# Shaping a nanobody interface with an AraC effector-binding domain

The target is an AraC effector-binding domain-containing protein from Pseudoalteromonas.

Target sequence: MEVKTFAPRQVVGISTRTNNHYEQTEGEGHIIQLWQTFNQRYTPLLNQGATLYGIYSHYESDHHGDFKATVATDAAELIAHADKDQALQPQQLNAGRYLSFAAQGEMPQTVIRLWELVWRYFEQTDCPYQRAYLQDIEIYHHSDEVEIAISIL

Starting nanobody, numbered sequentially along the chain: QVQLQESGGGLVQAGGSLRLSCAASGGTSSIDYMAWFRQAPGKAREFAAGINRSGSSTDYEDSVKGRFTISRDNAKNTMYLQMNSLKPEDTAVYYCAAIIGFTNDNGVFVGYKIYWGKGTQVTVSS

Predicted complex (target, then binder):
């Protein structure tokens, strides 16, 4: 766990609007459909080792309300492709302060365990940081490495 | 569509034991990881134990390590949690979770879906 100050970064991706109640019900989830769409249409265009981002933003309130989910990359080959595909929208990883949590290991258990650590950390009495609910980012650096950056006040 | 049904909860005296079961149906060949989470009154849901598809790797939250044992029977699509030396702080609703991971054509992990059970109550009296 580490406080990081991010510089702004250009990304391109696809988005949907959802909420955690919908995502936790039985059946379809919007976030997984977004990943499936991205992987079907855009991942074949990427070089091996491209970084993928899951971005949670435009919160209605906090994690109980609606938010925007985005699957994106900063890979130059997809940024260059965006002129040819209206579904790919430019977006920005926002500059600012983040509390960063990282883990390495077999997926999906590694990212599942990492999110549980994130939620336990912020739910502590006397937690030294408060979530800003500006932009929160899952960063998939490699096939076995994930970082979760939570925007903080 | 994965469906999960927990059983085996109940009331037990401190120091006692319970065995929880979670039967999975629908799409079960896709399940990569199964876990038990718990939610005590007034607290957030927290991870308790997890197990990968083959059963070769298990994970435990520190407060249950050595007392709880997770296991899995893939022929029955059922996960178990053996809970020994139970303490009043183990009182919670216990939820089964099944996690499906997705990979792209290059084998890179690209997302996941969590299916939740409805939960089973465990109450440990002093």

All structures and binding effects described here come from computation, and however plausible they look, none has been measured.

## Around the target's M107, I112 and R113

Round 1 makes the replacement D59G in CDR2, and the result is a large predicted loss. In the starting design, the nanobody's D59 lies against the target's R113 and forms a salt bridge with it. With glycine there, the complex cannot be modelled reliably. Losing the charge pair is a likely cause, although glycine may also loosen the backbone. The starting design remains the incumbent.

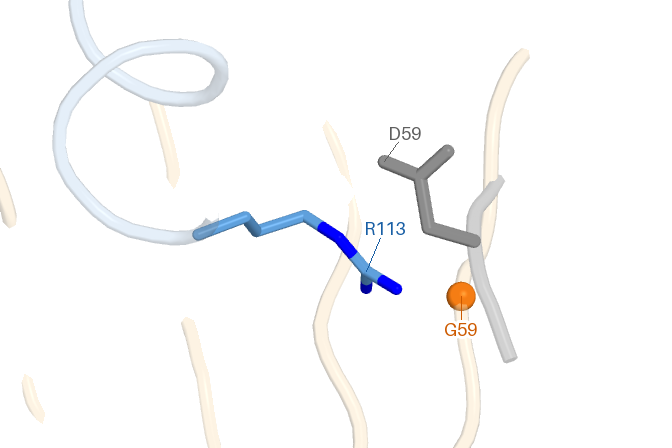
The D59G site beside the target's R113, with the old side chain in gray, the new one in orange and target residues in blue. These views use one predicted model apiece and draw its polar contacts as dashes; some don't hold up in repeat predictions, and the text doesn't count them.

Round 2 tries Y112F in CDR3, which is computed to be strongly unfavorable. The tyrosine rests on the target's V111 and I112, whereas the phenylalanine variant finds no dependable binding position. These nonpolar contacts do not explain the result, since phenylalanine could make them too. Only a hydroxyl has been removed, so the site may prefer a ring that carries a polar group.

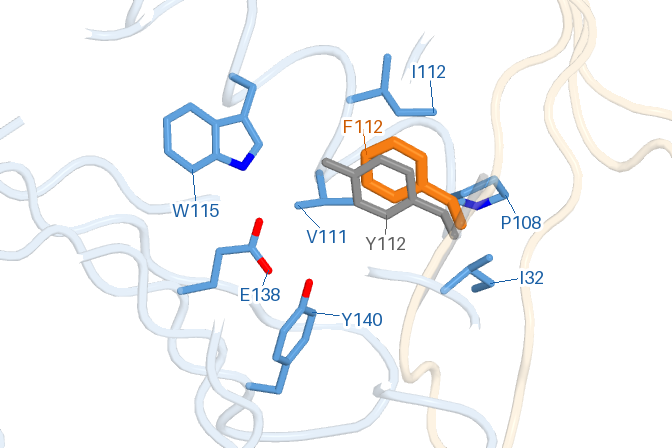
Y112F among the target's V111, I112, W115, E138 and Y140.

In round 3, the CDR3 replacement T103W brings a predicted gain. Threonine has no consistent partner on the target, but tryptophan reaches the target's M107, whose flexible, nonpolar side chain suits a broad ring. The nanobody's Y33 also picks up the target's P108. The added packing appears to outweigh two changes at the target's E116, which loses touch with the nanobody's F37 and comes near its similarly charged E46. This variant becomes the incumbent.

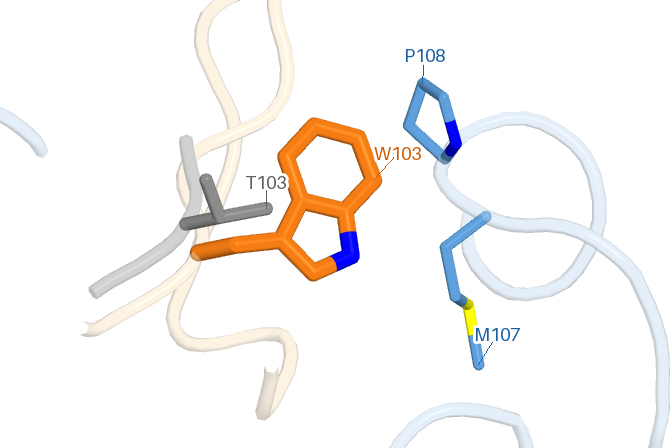
T103W next to the target's M107 and P108.

## Around the target's I32 and W35

Round 4 introduces K113L in CDR3 and is predicted to stabilize the complex. Both side chains touch the target's I32, but leucine does so without bringing a charge to that hydrophobic surface, which may account for the benefit. The nanobody's V108 now meets the target's H142, and its Y115 hydrogen-bonds to the target's E28. Meanwhile, its N104 and V110 let go of the target's T43 and W35, respectively. L113 joins W103 in the incumbent.

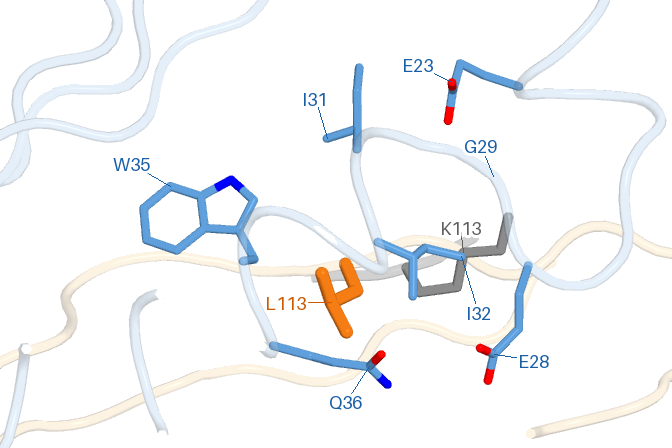
K113L with the target's E28, I31, I32 and W35.

Round 5 combines N104L and Y112W in CDR3, and the pair is computed to be favorable. Where asparagine has no regular partner, leucine nestles among the target's W35, F38, N39 and L52, a mostly hydrophobic group. At position 112, the incumbent's tyrosine touches the target's V111, I112 and Y140 and hydrogen-bonds to its W115 and E138. Tryptophan gives up Y140 and those bonds but lies against the other four residues.

Nearby, the nanobody's F102 gains the target's I32 and Q36, and the backbone of its D105 bonds to the target's N39, while its Q1 and Y115 leave the target's E28. Both replacements are carried forward, and the credit cannot be divided between them.

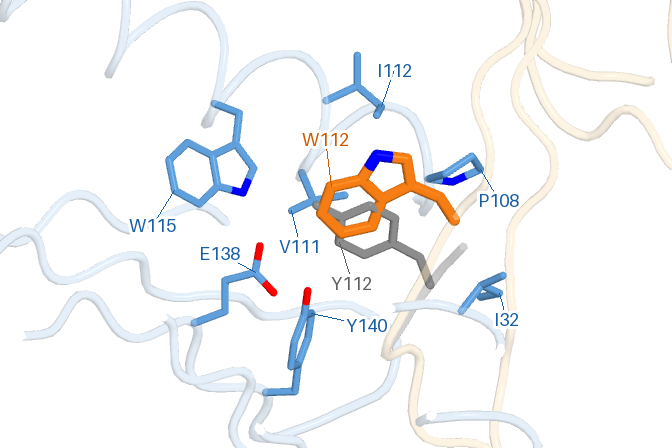
Y112W against the target's V111, I112, W115 and E138.

Round 6 tests G111Y, which is predicted to destabilize the complex severely. The CDR3 glycine only grazes the target's I32 and W35, and tyrosine establishes no lasting contact in its place. Instead the nanobody settles differently, losing the backbone hydrogen bond from its V110 to the target's W35. Its D32 and L104 also part from the target's P108 and F38, respectively. The loop probably needs glycine's small size or backbone freedom here.

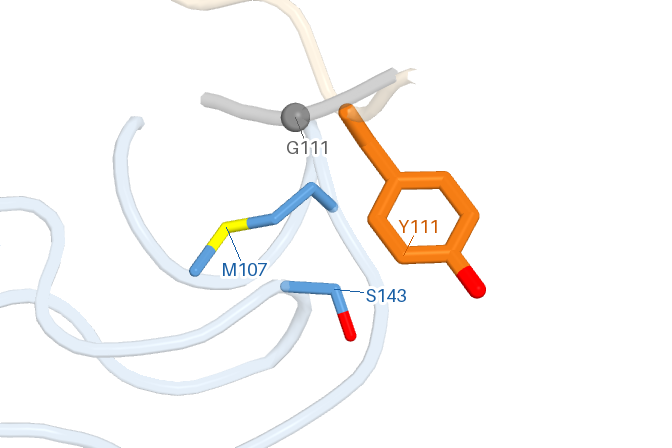
G111Y with the target's M107 and S143, the old binder overlaid on the new pose.

## Around the target's F38, N39 and T43

A large predicted loss follows D105F in round 7. This CDR3 aspartate sits against the target's N39 and hydrogen-bonds to it through both side chain and backbone. Phenylalanine keeps none of this and merely brushes the target's T43. An asparagine amide offers hydrogen bonds that a carboxylate can accept and a phenyl ring cannot readily replace, which likely explains the cost.

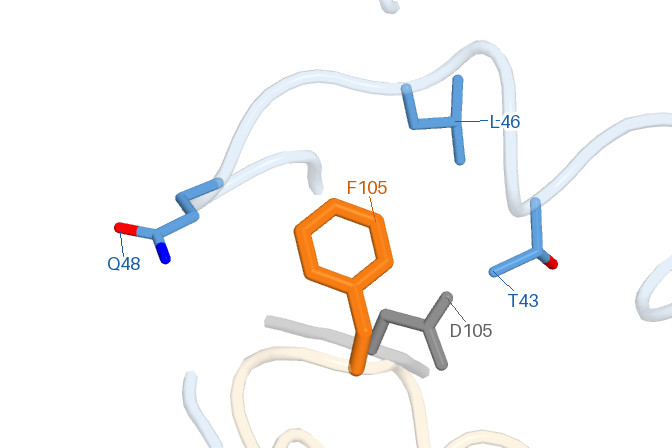
D105F near the target's T43, L46 and Q48, the old binder overlaid on the new pose.

Round 8, L104T, is predicted to be very harmful. Leucine contacts the target's W35, F38, N39 and L52, while the shorter, more polar threonine touches only T43. The nanobody's neighboring D105 also loses its hold on the target's N39, and a new contact between its W116 and the target's Q24 does not compensate. Leucine thus seems both to fill a pocket and to position the next residue.

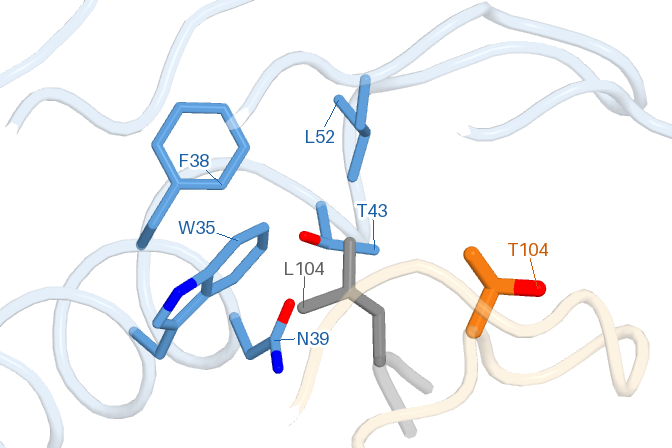
L104T with the target's W35, F38, N39, T43 and L52.

## Along CDR3 and CDR1

Round 9 makes the CDR3 replacement F109L, computed to be highly unfavorable. Phenylalanine spans the target's M107, P108, V111 and Y140; leucine keeps three of these but misses V111. The nanobody's W103 gains the target's P108, yet hydrogen bonds from its N52 to the target's E106 and from its D105 backbone to the target's N39 disappear, as does the contact of its L104 with the target's F38. Hydrophobicity alone appears insufficient without the ring's reach and flat shape.

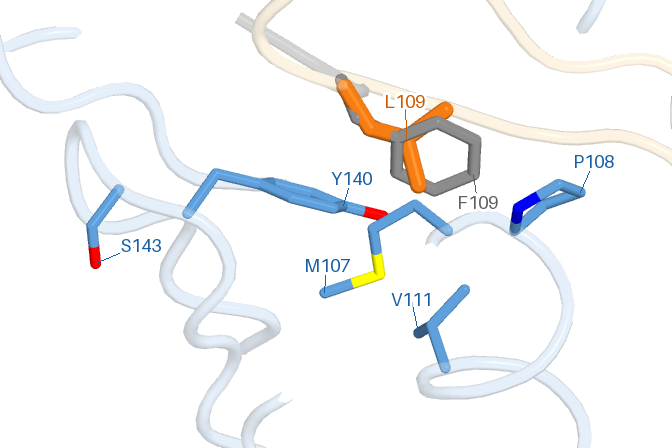
F109L among the target's M107, P108, V111 and Y140.

Round 10 pairs L104F with L113F, for a large predicted loss. In the incumbent, L104 occupies the pocket by the target's W35 and F38, and L113 lies on the target's E28 and I32. The double variant yields no trustworthy arrangement of the complex. A rigid ring may crowd either site, but the two effects cannot be separated.

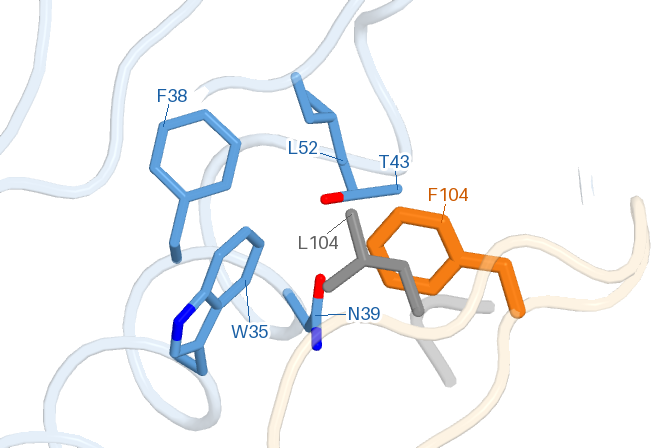
L104F beside the target's W35, F38, N39 and L52.

In round 11, V110W is predicted to be harmful. The CDR3 valine touches the target's W35 and L52 while its backbone hydrogen-bonds to the target's W35 and Y140. Tryptophan keeps the W35 contact and the Y140 bond and adds the target's I32, but sacrifices L52 and the bond to W35. The nanobody's F102 also leaves the target's Q36 and N39, and its L104 leaves F38. The bulkier side chain probably keeps the loop from seating closely.

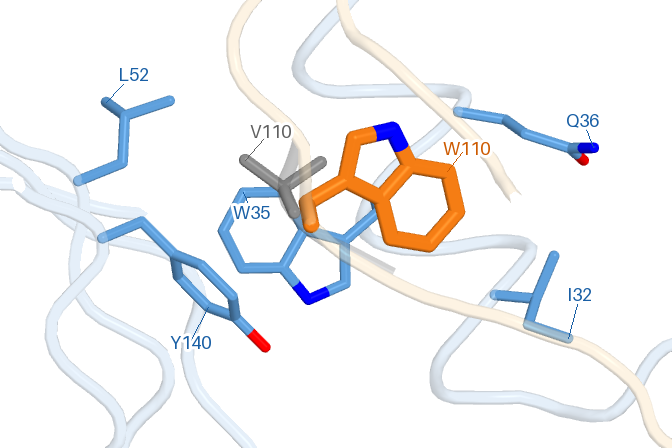
V110W with the target's I32, W35, L52 and Y140.

Round 12 changes two loops, with Y33V in CDR1 and G107I in CDR3, and is predicted to destabilize the complex greatly. The nanobody's Y33 covers the target's P108 and Q109, while its G107 just skims the target's S143. No reliable model of binding emerges for the variant. Valine may forfeit the ring's packing against proline, or isoleucine may strain the loop; either or both could be responsible.

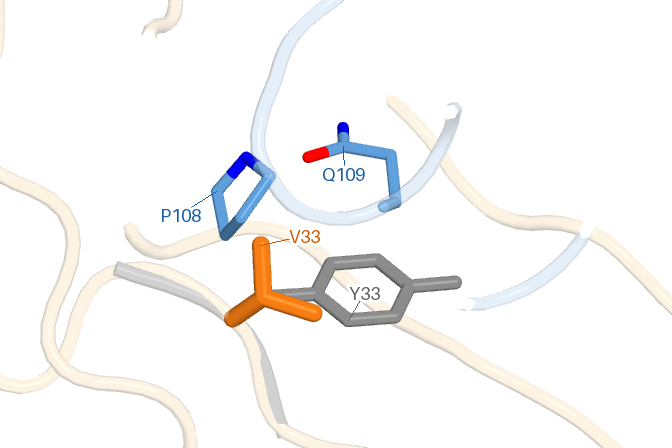
Y33V by the target's P108 and Q109, the variant overlaid on the earlier design's pose.

## Around the target's N39 and L52

Round 13 tries D105H, which is computed to be strongly unfavorable. Histidine can form hydrogen bonds, yet it takes over none of aspartate's bonds to the target's N39 and finds no regular partner. The nanobody's L104 slips from the target's F38 and L52 toward T43, and its N52 loses the bond to the target's E106. Polarity alone is apparently not enough; aspartate's size or charge seems to matter.

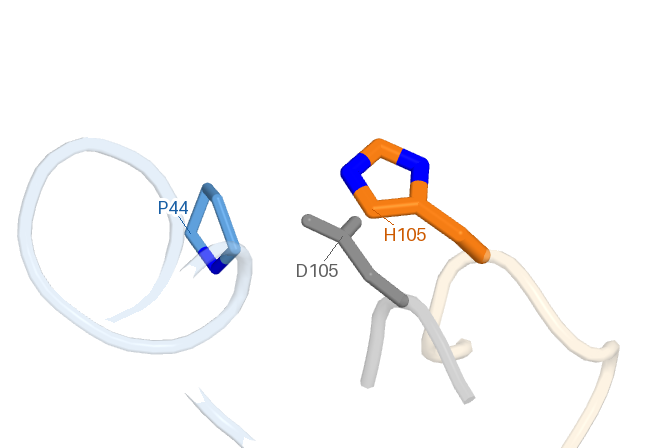
D105H near the target's P44, the old binder overlaid on the new pose.

With D105I in round 14, the predicted loss is again large. Isoleucine has no polar side-chain atoms to bond with the target's N39 and makes only glancing contact with it and T43. The nanobody's F102 withdraws from the target's Q36 and N39. Gains elsewhere, including a hydrogen bond from its W112 to the target's E138, do not make up the difference. All three alternatives to aspartate lose the hydrogen bonds to N39, suggesting that these secure this stretch of loop.

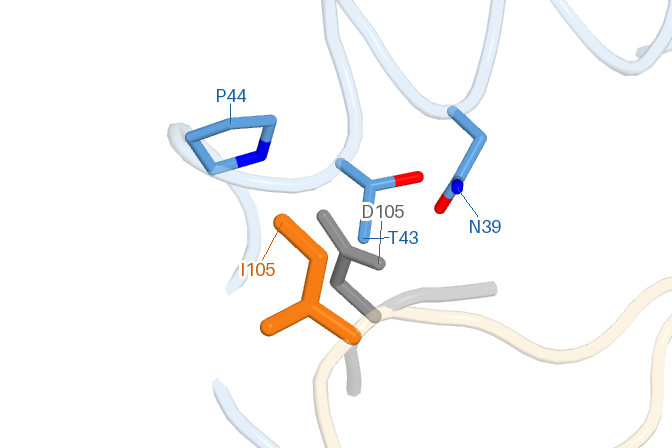
D105I alongside the target's N39, T43 and P44.

Round 15 introduces L104R, predicted to be very harmful. Arginine abandons leucine's pocket for the target's T43, L46 and Q48, and hydrogen-bonds to the target's backbone at L46 and N47. The nanobody's D105 loses its bonds to the target's N39, and its F102 comes off the target's I32. A long, charged side chain is presumably ill suited to the pocket, and its new polar contacts seem a poor exchange.

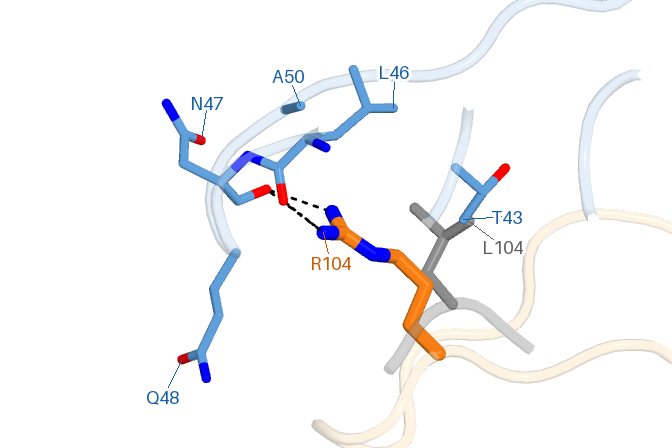
L104R with the target's T43, L46, N47 and Q48, the old binder overlaid on the new pose.

In round 16, L104I is predicted to destabilize the complex sharply. Isoleucine matches leucine in size and hydrophobicity, yet it trades the target's W35, F38, N39 and L52 for T43 alone, and the nanobody's D105 again loses its bonds to N39. Like threonine, isoleucine branches right beside the backbone. The pocket therefore seems to select for shape, favoring leucine's branch one carbon farther out.

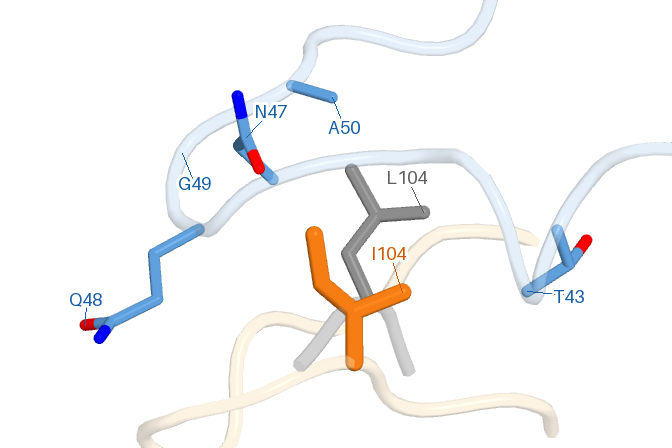
L104I near the target's T43, N47 and Q48, the old binder overlaid on the new pose.

Round 17 tests V110Y and gives a large predicted loss. Like tryptophan, tyrosine still touches the target's W35 and keeps the backbone bond to Y140, but loses valine's contact with L52 and backbone bond to W35. The nanobody's F102 also parts from the target's W35, Q36 and N39. Both aromatic replacements disturb F102, consistent with a space that suits only a compact residue.

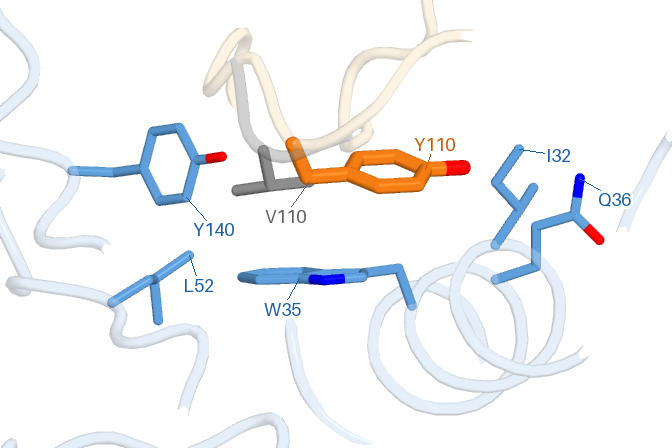
V110Y with the target's I32, W35, Q36, L52 and Y140.

## The complete interface

The best design is the incumbent from round 5, carrying T103W, N104L, Y112W and K113L. Its interface is modelled with confidence, and it shows a large predicted gain over the starting nanobody.

Final sequence: QVQLQESGGGLVQAGGSLRLSCAASGGTSSIDYMAWFRQAPGKAREFAAGINRSGSSTDYEDSVKGRFTISRDNAKNTMYLQMNSLKPEDTAVYYCAAIIGFWLDNGVFVGWLIYWGKGTQVTVSS

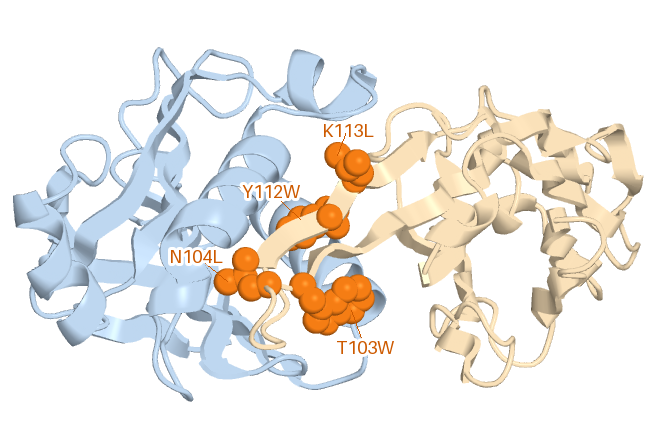
The whole final complex, with the target in pale blue, the nanobody in pale orange and the side chains that differ from the start as orange spheres.

## What the target wants from a binder

The predictions favor a CDR3 that covers two largely hydrophobic patches. On the patch around the target's I32, W35, F38 and L52, they favor leucine at nanobody positions 104 and 113 and a compact valine at 110, with F102 alongside and glycine at 111. The nanobody's D105 adjoins this patch, hydrogen-bonding to the target's N39.

On the patch around the target's M107, P108, V111, I112 and W115, they favor aromatic side chains: tryptophan at nanobody position 103, phenylalanine at 109, and tryptophan or tyrosine at 112, with Y33 contributing from CDR1. The nanobody's D59 is also worth keeping, although its early salt bridge to the target's R113 is not among the final modelled contacts.

The predictions argue against glycine at nanobody position 59, phenylalanine at 112, leucine at 109, large rings at 110 or 111, charged or beta-branched residues at 104, and rings or hydrophobic groups at 105. Added bulk is favored where it reaches unused nonpolar surface, and disfavored where it unsettles the loop's existing packing and hydrogen bonds.